The target is a DUF4160 domain-containing protein: MPAISMFYGIVIYLYFYDDERHKIPHIHAKYQGEDASVSIANGEILAGDIPLSKLRLVQAWIEIHRDALMADWALAVNGQPPFAIEPLR

The starting binder is a nanobody: QVQLVESGGGLVQPGGSLRLSCAASGFTLSEAVATWVRQAPGKGPEWIADIYEDDPDYRDDSTKGRFTISRDNAKNTLYLQMTSLKPEDTALYYCTALAYTDPGGYSAAWYRGPGTQVTVSS

Predicted starting complex, target first:
């Protein structure tokens, strides 16, 4: 699965063809072996869990990059590699 | 200076095996998301597998049971073991790394090697 960004110990992933499992556009955030699926539209956890402090960072990052993330989602669900997005600063 | 240099490609018959290497310098590969990608002529890039924190992940398709990603931290080198090779596996194979550029983990960058050619033909 392609990693698209990395910040504060978090890696952000988009899976190819992931609309077959979940219809809502989402990313995966991985932190210290924990994995959460997070909605691009509203930042809600769809599955899994990560510490709240890290989730808040992911949510802030999503708000900054929502349009780019939606473009990457469209690429990934069609089996095309998503592009990298600037880390949260 | 950061570098990724792939090796181990070549011409192989169908059913054969190859082991690709990606030697990293200028950063610590074990702290990165390390990835194998391939690109056949006239096609877009195809993600194969990555490894982060000793946790490999594979594309859920026909390559998963045939390709194995691994990393040797002492050699700072990423590997792709390919078996049961098919003509459709013919491509340029390259590695990428997503790594922090500072000790605090504030900045990250992508690195990409030039690739090594794999040709599967009779």
């Amino acid at each position: 699965m392609p990693a698209i960004s990395m910040f504060y110990g978090i890696v952000i992933y988009l899976y190819f063809y992931d609309d077959e499992r979940h219809k809502i556009p989402h990313i995966h955030a991985k932190y210290q072996g924990e994995d959460a699926s997070v909605s691009i539209a509203n930042g809600e956890i769809l599955a899994g869990d990560i510490p709240l402090s890290k989730l808040r960072l992911v949510q802030a990052w999503i708000e900054i990059h929502r349009d780019a993330l939606m473009a990457d989602w469209a690429l990934a669900v069609n089996g095309q590699p998503p592009f990298a997005i600037e880390p949260l600063r | 200076q950061v570098q990724l240099v792939e090796s181990g490609g070549g011409l192989v018959q169908p059913g054969g095996s190859l082991r690709l290497s990606c030697a990293a310098s200028g950063f610590t590969l074990s702290e990165a998301v390390a990835t194998w990608v391939r690109q056949a002529p006239g096609k877009g890039p195809e993600w194969i597998a990555d490894i982060y924190e000793d946790d490999p992940d594979y594309r859920d398709d026909s390559t998963k049971g045939r390709f194995t990603i691994s990393r040797d931290n002492a050699k700072n080198t990423l590997y792709l073991q390919m078996t049961s090779l098919k003509p459709e596996d013919t491509a340029l194979y390259y590695c990428t790394a997503l790594a922090y550029t500072d000790p605090g983990g504030y900045s990250a960058a992508w690195y990409r090697g030039p690739g090594t050619q794999v040709t599967v033909s009779s």

The nanobody initially lies across the target's N-terminal region, a largely nonpolar surface. From CDR3, L98 rests on target S5 and M6, while V33 in CDR1 and Y52 in CDR2 meet target V11, and framework W47 covers target M1. Numbering runs sequentially along each chain and follows no antibody scheme. All structures are computed, and every verdict on binding comes from a prediction of the interface, with nothing measured. Each design is built on, and compared with, the best design so far, and replacements are always in the binder.

The first design combines S107->H and W110->Q in CDR3. S107 has no stable partner, while W110 lies against target A3, I4 and A84. The pair is predicted to improve binding and is carried forward. The nanobody shifts: H107 hydrogen-bonds to target E86, Q110 to the backbone of target A3, and binder D50 to target Y13. These polar pairings plausibly outweigh the lost ring, though neither replacement can be credited alone.

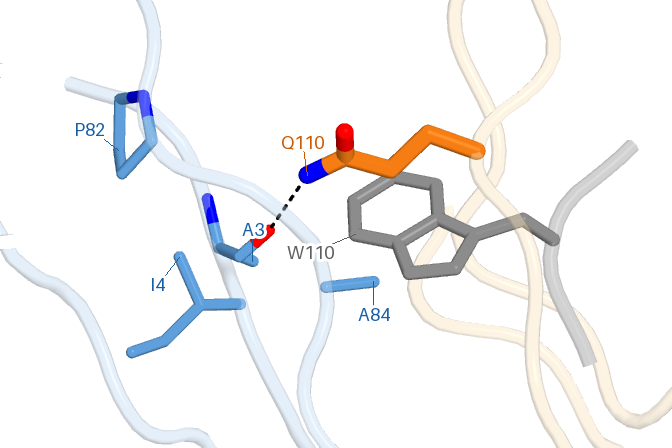
W110->Q beside target A3, I4, P82 and A84, with the old side chain gray, the new one orange and target residues blue. In every panel, a dashed line is a polar contact in that particular model; the text counts only contacts that most of the models share.

Next comes A108->K, at an alanine touching target M6 and P87. Predicted binding is essentially unchanged, so alanine stays. The lysine reaches target A84 instead, and binder H107 loses its bond to target E86, so gains and losses may cancel.

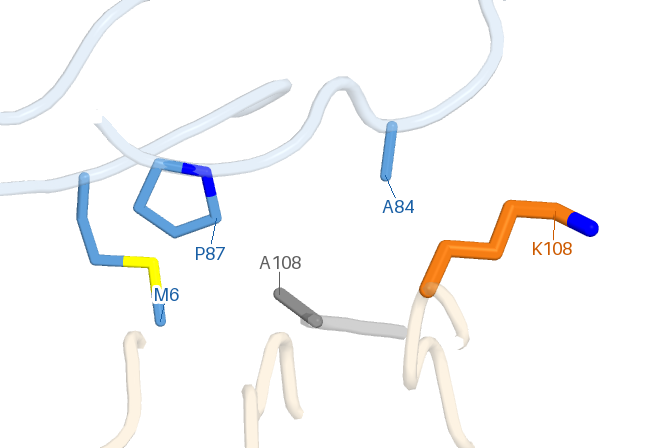
A108->K with target M6, A84 and P87.

R59->Y and L98->F come together. R59 touches target M1 and Y13 and forms a salt bridge with target D35, while L98 lies along target residues 3 to 6. This design is less likely to bind, by the model, and is dropped. Y59 finds no lasting partner, F98 reaches target A84 and P87, and the pose moves, breaking the bond from binder D50 to target Y13. The ring at 98 may be too bulky for the earlier seating.

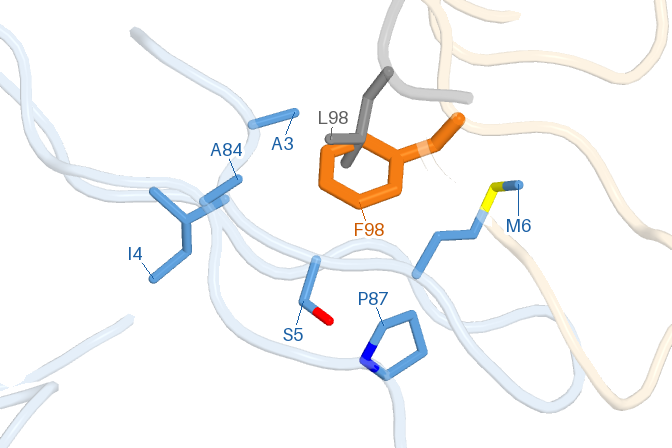
L98->F among target A3 to M6, A84 and P87.

Another design pairs D55->Y with A108->V. D55, in CDR2, makes a salt bridge with target K30 and hydrogen bonds to the backbone of target Q32 and G33; A108 touches target M6 and P87. The combination is expected to enhance affinity, and both replacements are kept. Y55 leans on target Q32 and hydrogen-bonds to it, while V108 sits against target P87. Burying more nonpolar surface might repay the lost salt bridge, but the contacts give no clear explanation.

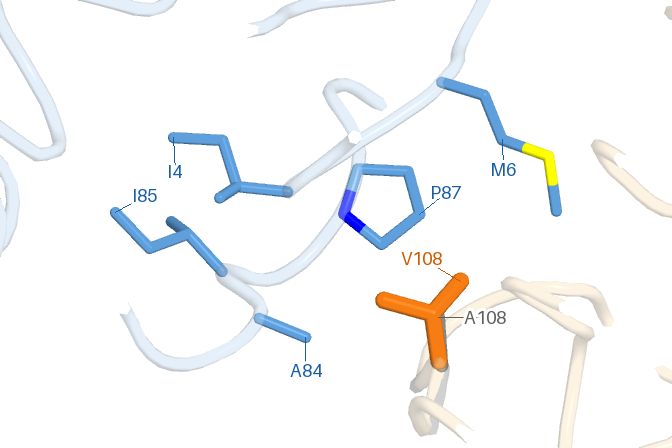
A108->V near target M6, A84 and P87.

V33->R and R59->W alter a valine touching target M6 and V11 and the arginine paired with target D35. Together they are predicted to impair binding and are discarded. R33 reaches the backbone of target M1, W59 gives up the salt bridge, and binder D50 loses its hold on target Y13. A long, charged side chain probably suits the nonpolar patch around target V11 poorly.

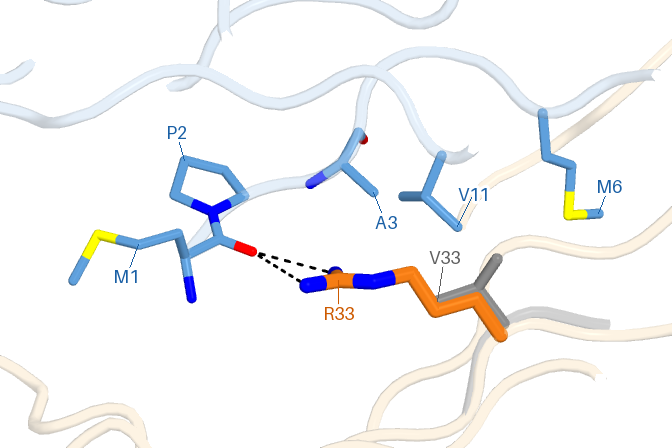
V33->R with target M1, A3, M6 and V11.

R59->T, again at the partner of target D35, accompanies V108->Y, at the valine against target P87. Expected affinity falls sharply, and neither is retained. T59 touches only target M1. Y108 spreads over target S5, M6, A84, I85 and P87, yet binder H107 and Q110 lose their hydrogen bonds to target E86 and A3. The ring seems to win its contacts by displacing its neighbors.

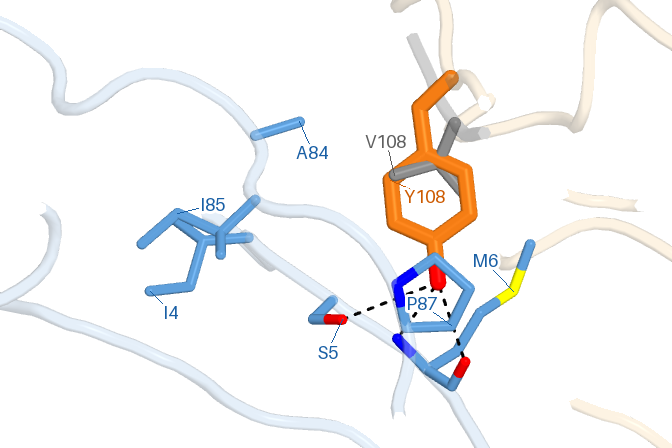
V108->Y among target S5, M6, A84, I85 and P87.

Y55->T and Q110->E change the tyrosine bonded to target Q32 and the glutamine bonded to the backbone of target A3. The pair is predicted to be harmful and is set aside. T55 still touches target Q32 but without the hydrogen bond, and E110 makes no persistent contact. Glutamate lacks glutamine's amide donor, which a backbone carbonyl would need, so that may be part of the cost.

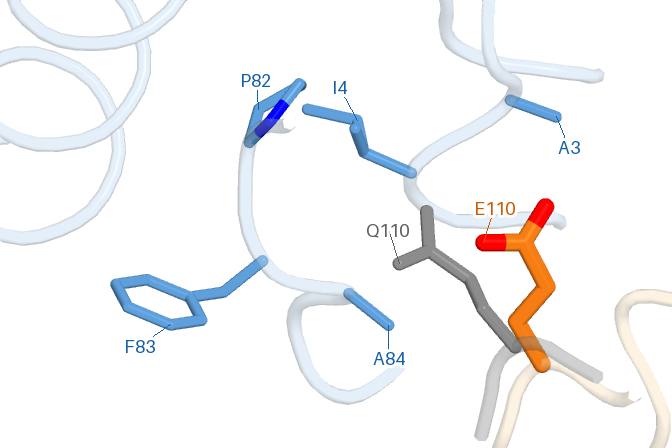
Q110->E beside target A3, P82 and A84.

With Y55->W and V108->I, the residues facing target Q32 and P87 both grow. The model finds binding about as likely as before, and the best design so far stands. W55 touches target Q32 without a hydrogen bond, suggesting that this bond is dispensable. I108 adds contacts with target S5, A84 and I85, to no evident net benefit.

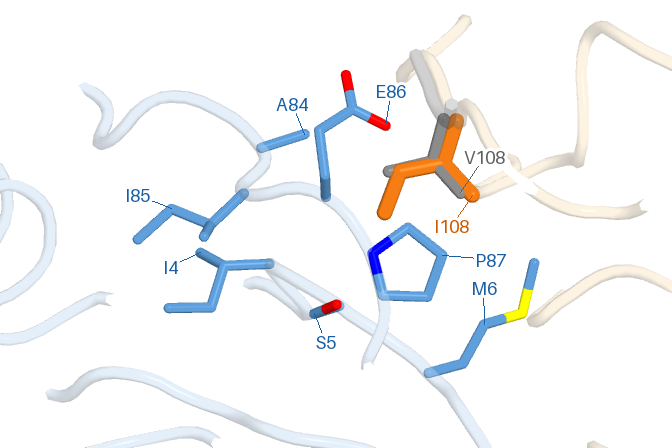
V108->I with target S5 and A84 to P87.

H107->R, made alone, replaces the histidine bonded to target E86. It is predicted to be harmless but brings no gain, so histidine remains. The arginine only grazes target P87 and does not pair with the glutamate. Evidently the bond to target E86 is not essential by itself.

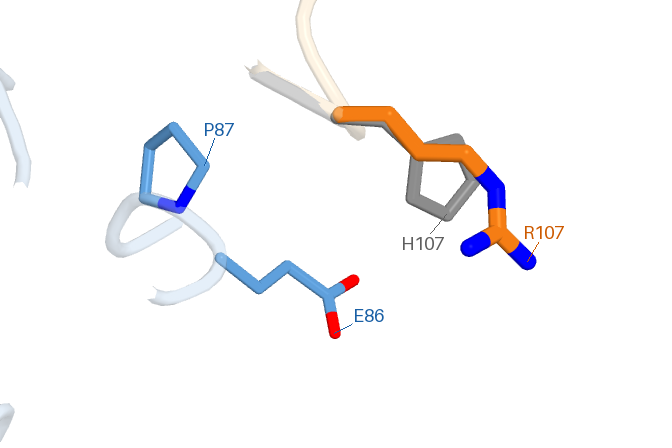
H107->R next to target E86 and P87.

A99->V and V108->F involve an alanine that just brushes target M6 and the valine on target P87. This design is far less likely to bind, by the model, and is rejected. V99 stays marginal. F108 contacts target S5, M6 and P87, but binder H107 and Q110 again lose their hydrogen bonds, and binder L98 leaves target M6. The parallel with tyrosine implicates a rigid ring at 108, although neither aromatic is tested alone.

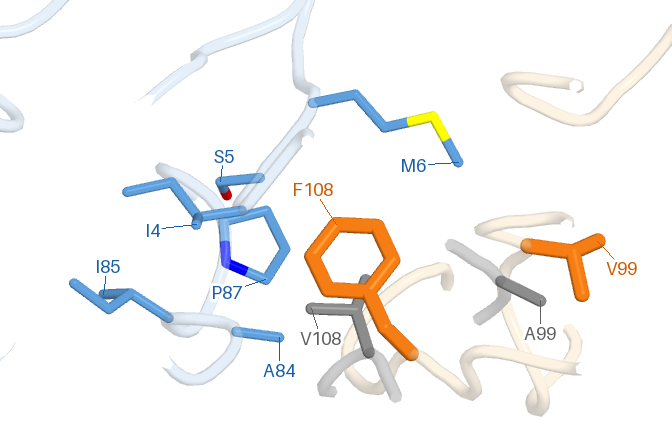
V108->F and A99->V near target S5, M6 and P87.

V108->L changes only the valine against target P87. Expected affinity holds level, and valine stays. Leucine reaches the same target residues as phenylalanine while sparing the neighboring hydrogen bonds, presumably because a smaller, more adaptable side chain can fit without disturbing the loop.

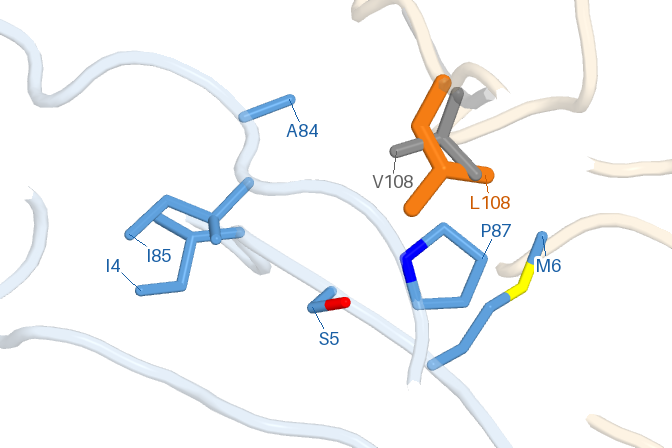
V108->L beside target S5, M6 and P87.

In E31->D with Y100->E, the original glutamate only skims target M6, whereas the tyrosine rests on target M6 and P87. The replacements are expected to reduce affinity and are left behind. D31 remains peripheral, and E100 hardly reaches target M6. The likelier cause is trading an aromatic ring for a charge beside these nonpolar side chains.

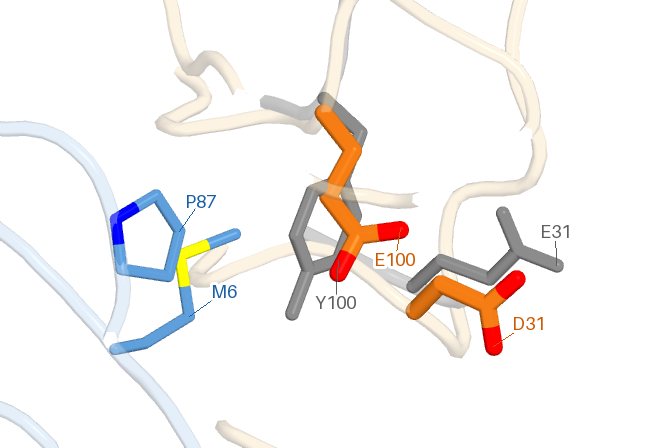
Y100->E and E31->D with target M6 and P87.

R59->I and Y106->A replace the arginine bridging to target D35 and a tyrosine lying against target R89. Predicted binding barely moves, and neither is adopted. I59 has no stable contact, while A106 still touches target R89. The salt bridge thus looks expendable, which points suspicion at the accompanying replacements in the earlier designs that changed position 59.

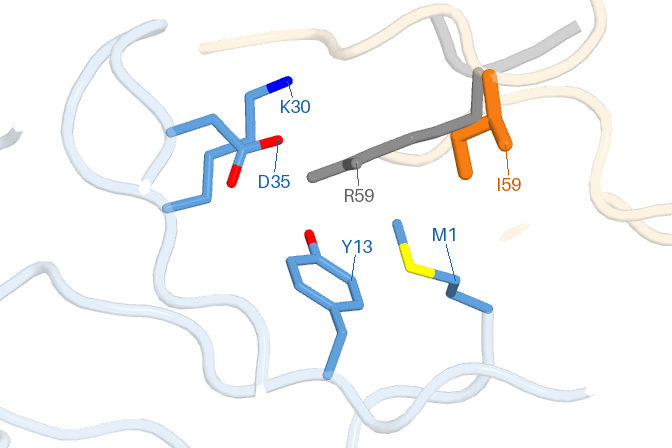
R59->I near target M1, Y13, K30 and D35.

V33->L and Y55->R act on the valine touching target M6 and V11 and the tyrosine at target Q32. They are predicted to impair binding, so both old residues stay. R55 preserves the hydrogen bond to target Q32, and L33 exchanges target M6 for A3 and Y13. Position 33 may have little spare room, as arginine there also suggested, or a positive charge at 55 may be unwelcome near target K30.

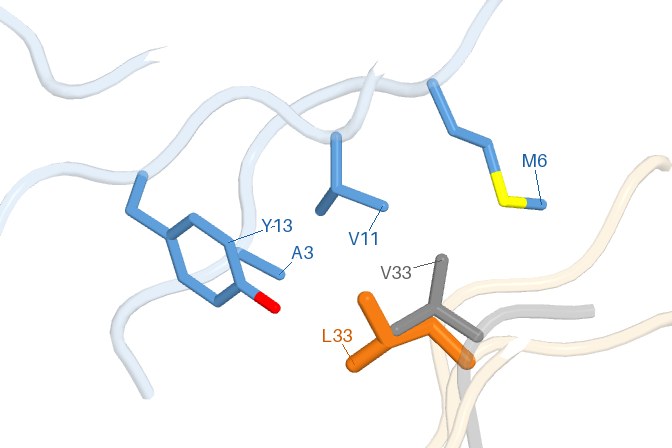
V33->L among target A3, M6, V11 and Y13.

P56->A replaces a CDR2 proline that has no lasting contact with the target. It is predicted to be helpful and is kept. Alanine makes no stable contact either, but the interface adjusts: binder Y55 reaches target G33, binder V33 meets target Y13, and binder Y100 bonds to the backbone of target M6, while some other contacts lapse. Releasing proline's backbone constraint may let the loop settle more comfortably.

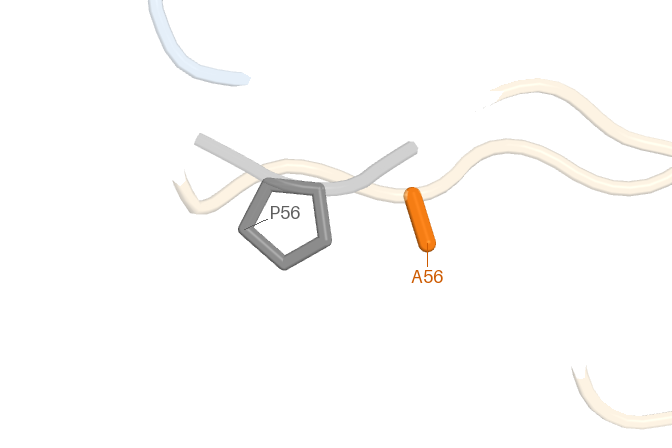
P56->A, with no target residue close enough to be drawn.

Y52->S shortens a side chain that covers target G9 and V11. Little change in affinity is expected, and tyrosine is retained. Serine only brushes target V11 and Y13, while binder Q110 gains a contact with target M1. The ring apparently contributes less than its position suggests.

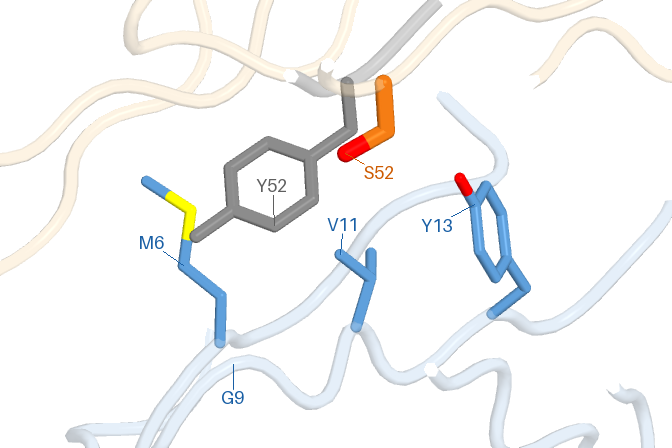
Y52->S with target M6, G9, V11 and Y13.

The best design overall carries D55->Y, P56->A, S107->H, A108->V and W110->Q, and by the model it is far more likely to bind than the starting nanobody: QVQLVESGGGLVQPGGSLRLSCAASGFTLSEAVATWVRQAPGKGPEWIADIYEDYADYRDDSTKGRFTISRDNAKNTLYLQMTSLKPEDTALYYCTALAYTDPGGYHVAQYRGPGTQVTVSS

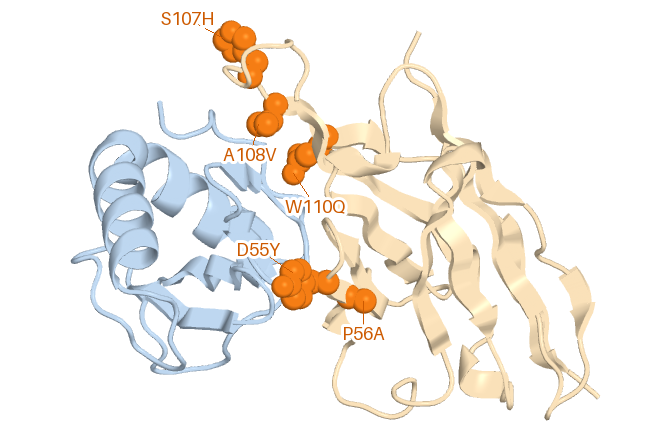
The whole final complex, with the target pale blue, the binder pale orange and side chains that differ from the start as orange spheres.

The predictions favor a binder that covers the target's nonpolar surface around M6, V11 and Y13 while CDR3 also holds the target loop from P82 to R89. At the center, they prefer a compact valine at binder position 33, leucine at 98 and tyrosine at 100. Binder 108 suits an aliphatic side chain, with valine, isoleucine and leucine about equal, and 110 suits a neutral amide that can bond to the target backbone. In CDR2, they favor an aromatic at 55 against target Q32 and alanine over proline at 56, with binder D50 still bonded to target Y13. Binder positions 52, 59, 106 and 107 appear more forgiving.

Above all, the predictions argue against an aromatic ring at binder 108. They also disfavor larger residues at 33, phenylalanine at 98 and glutamate at 100 or 110, though all of these warnings rest on paired replacements. Extra contacts from a bulky side chain appear to be a poor trade when they dislodge the hydrogen bonds around it.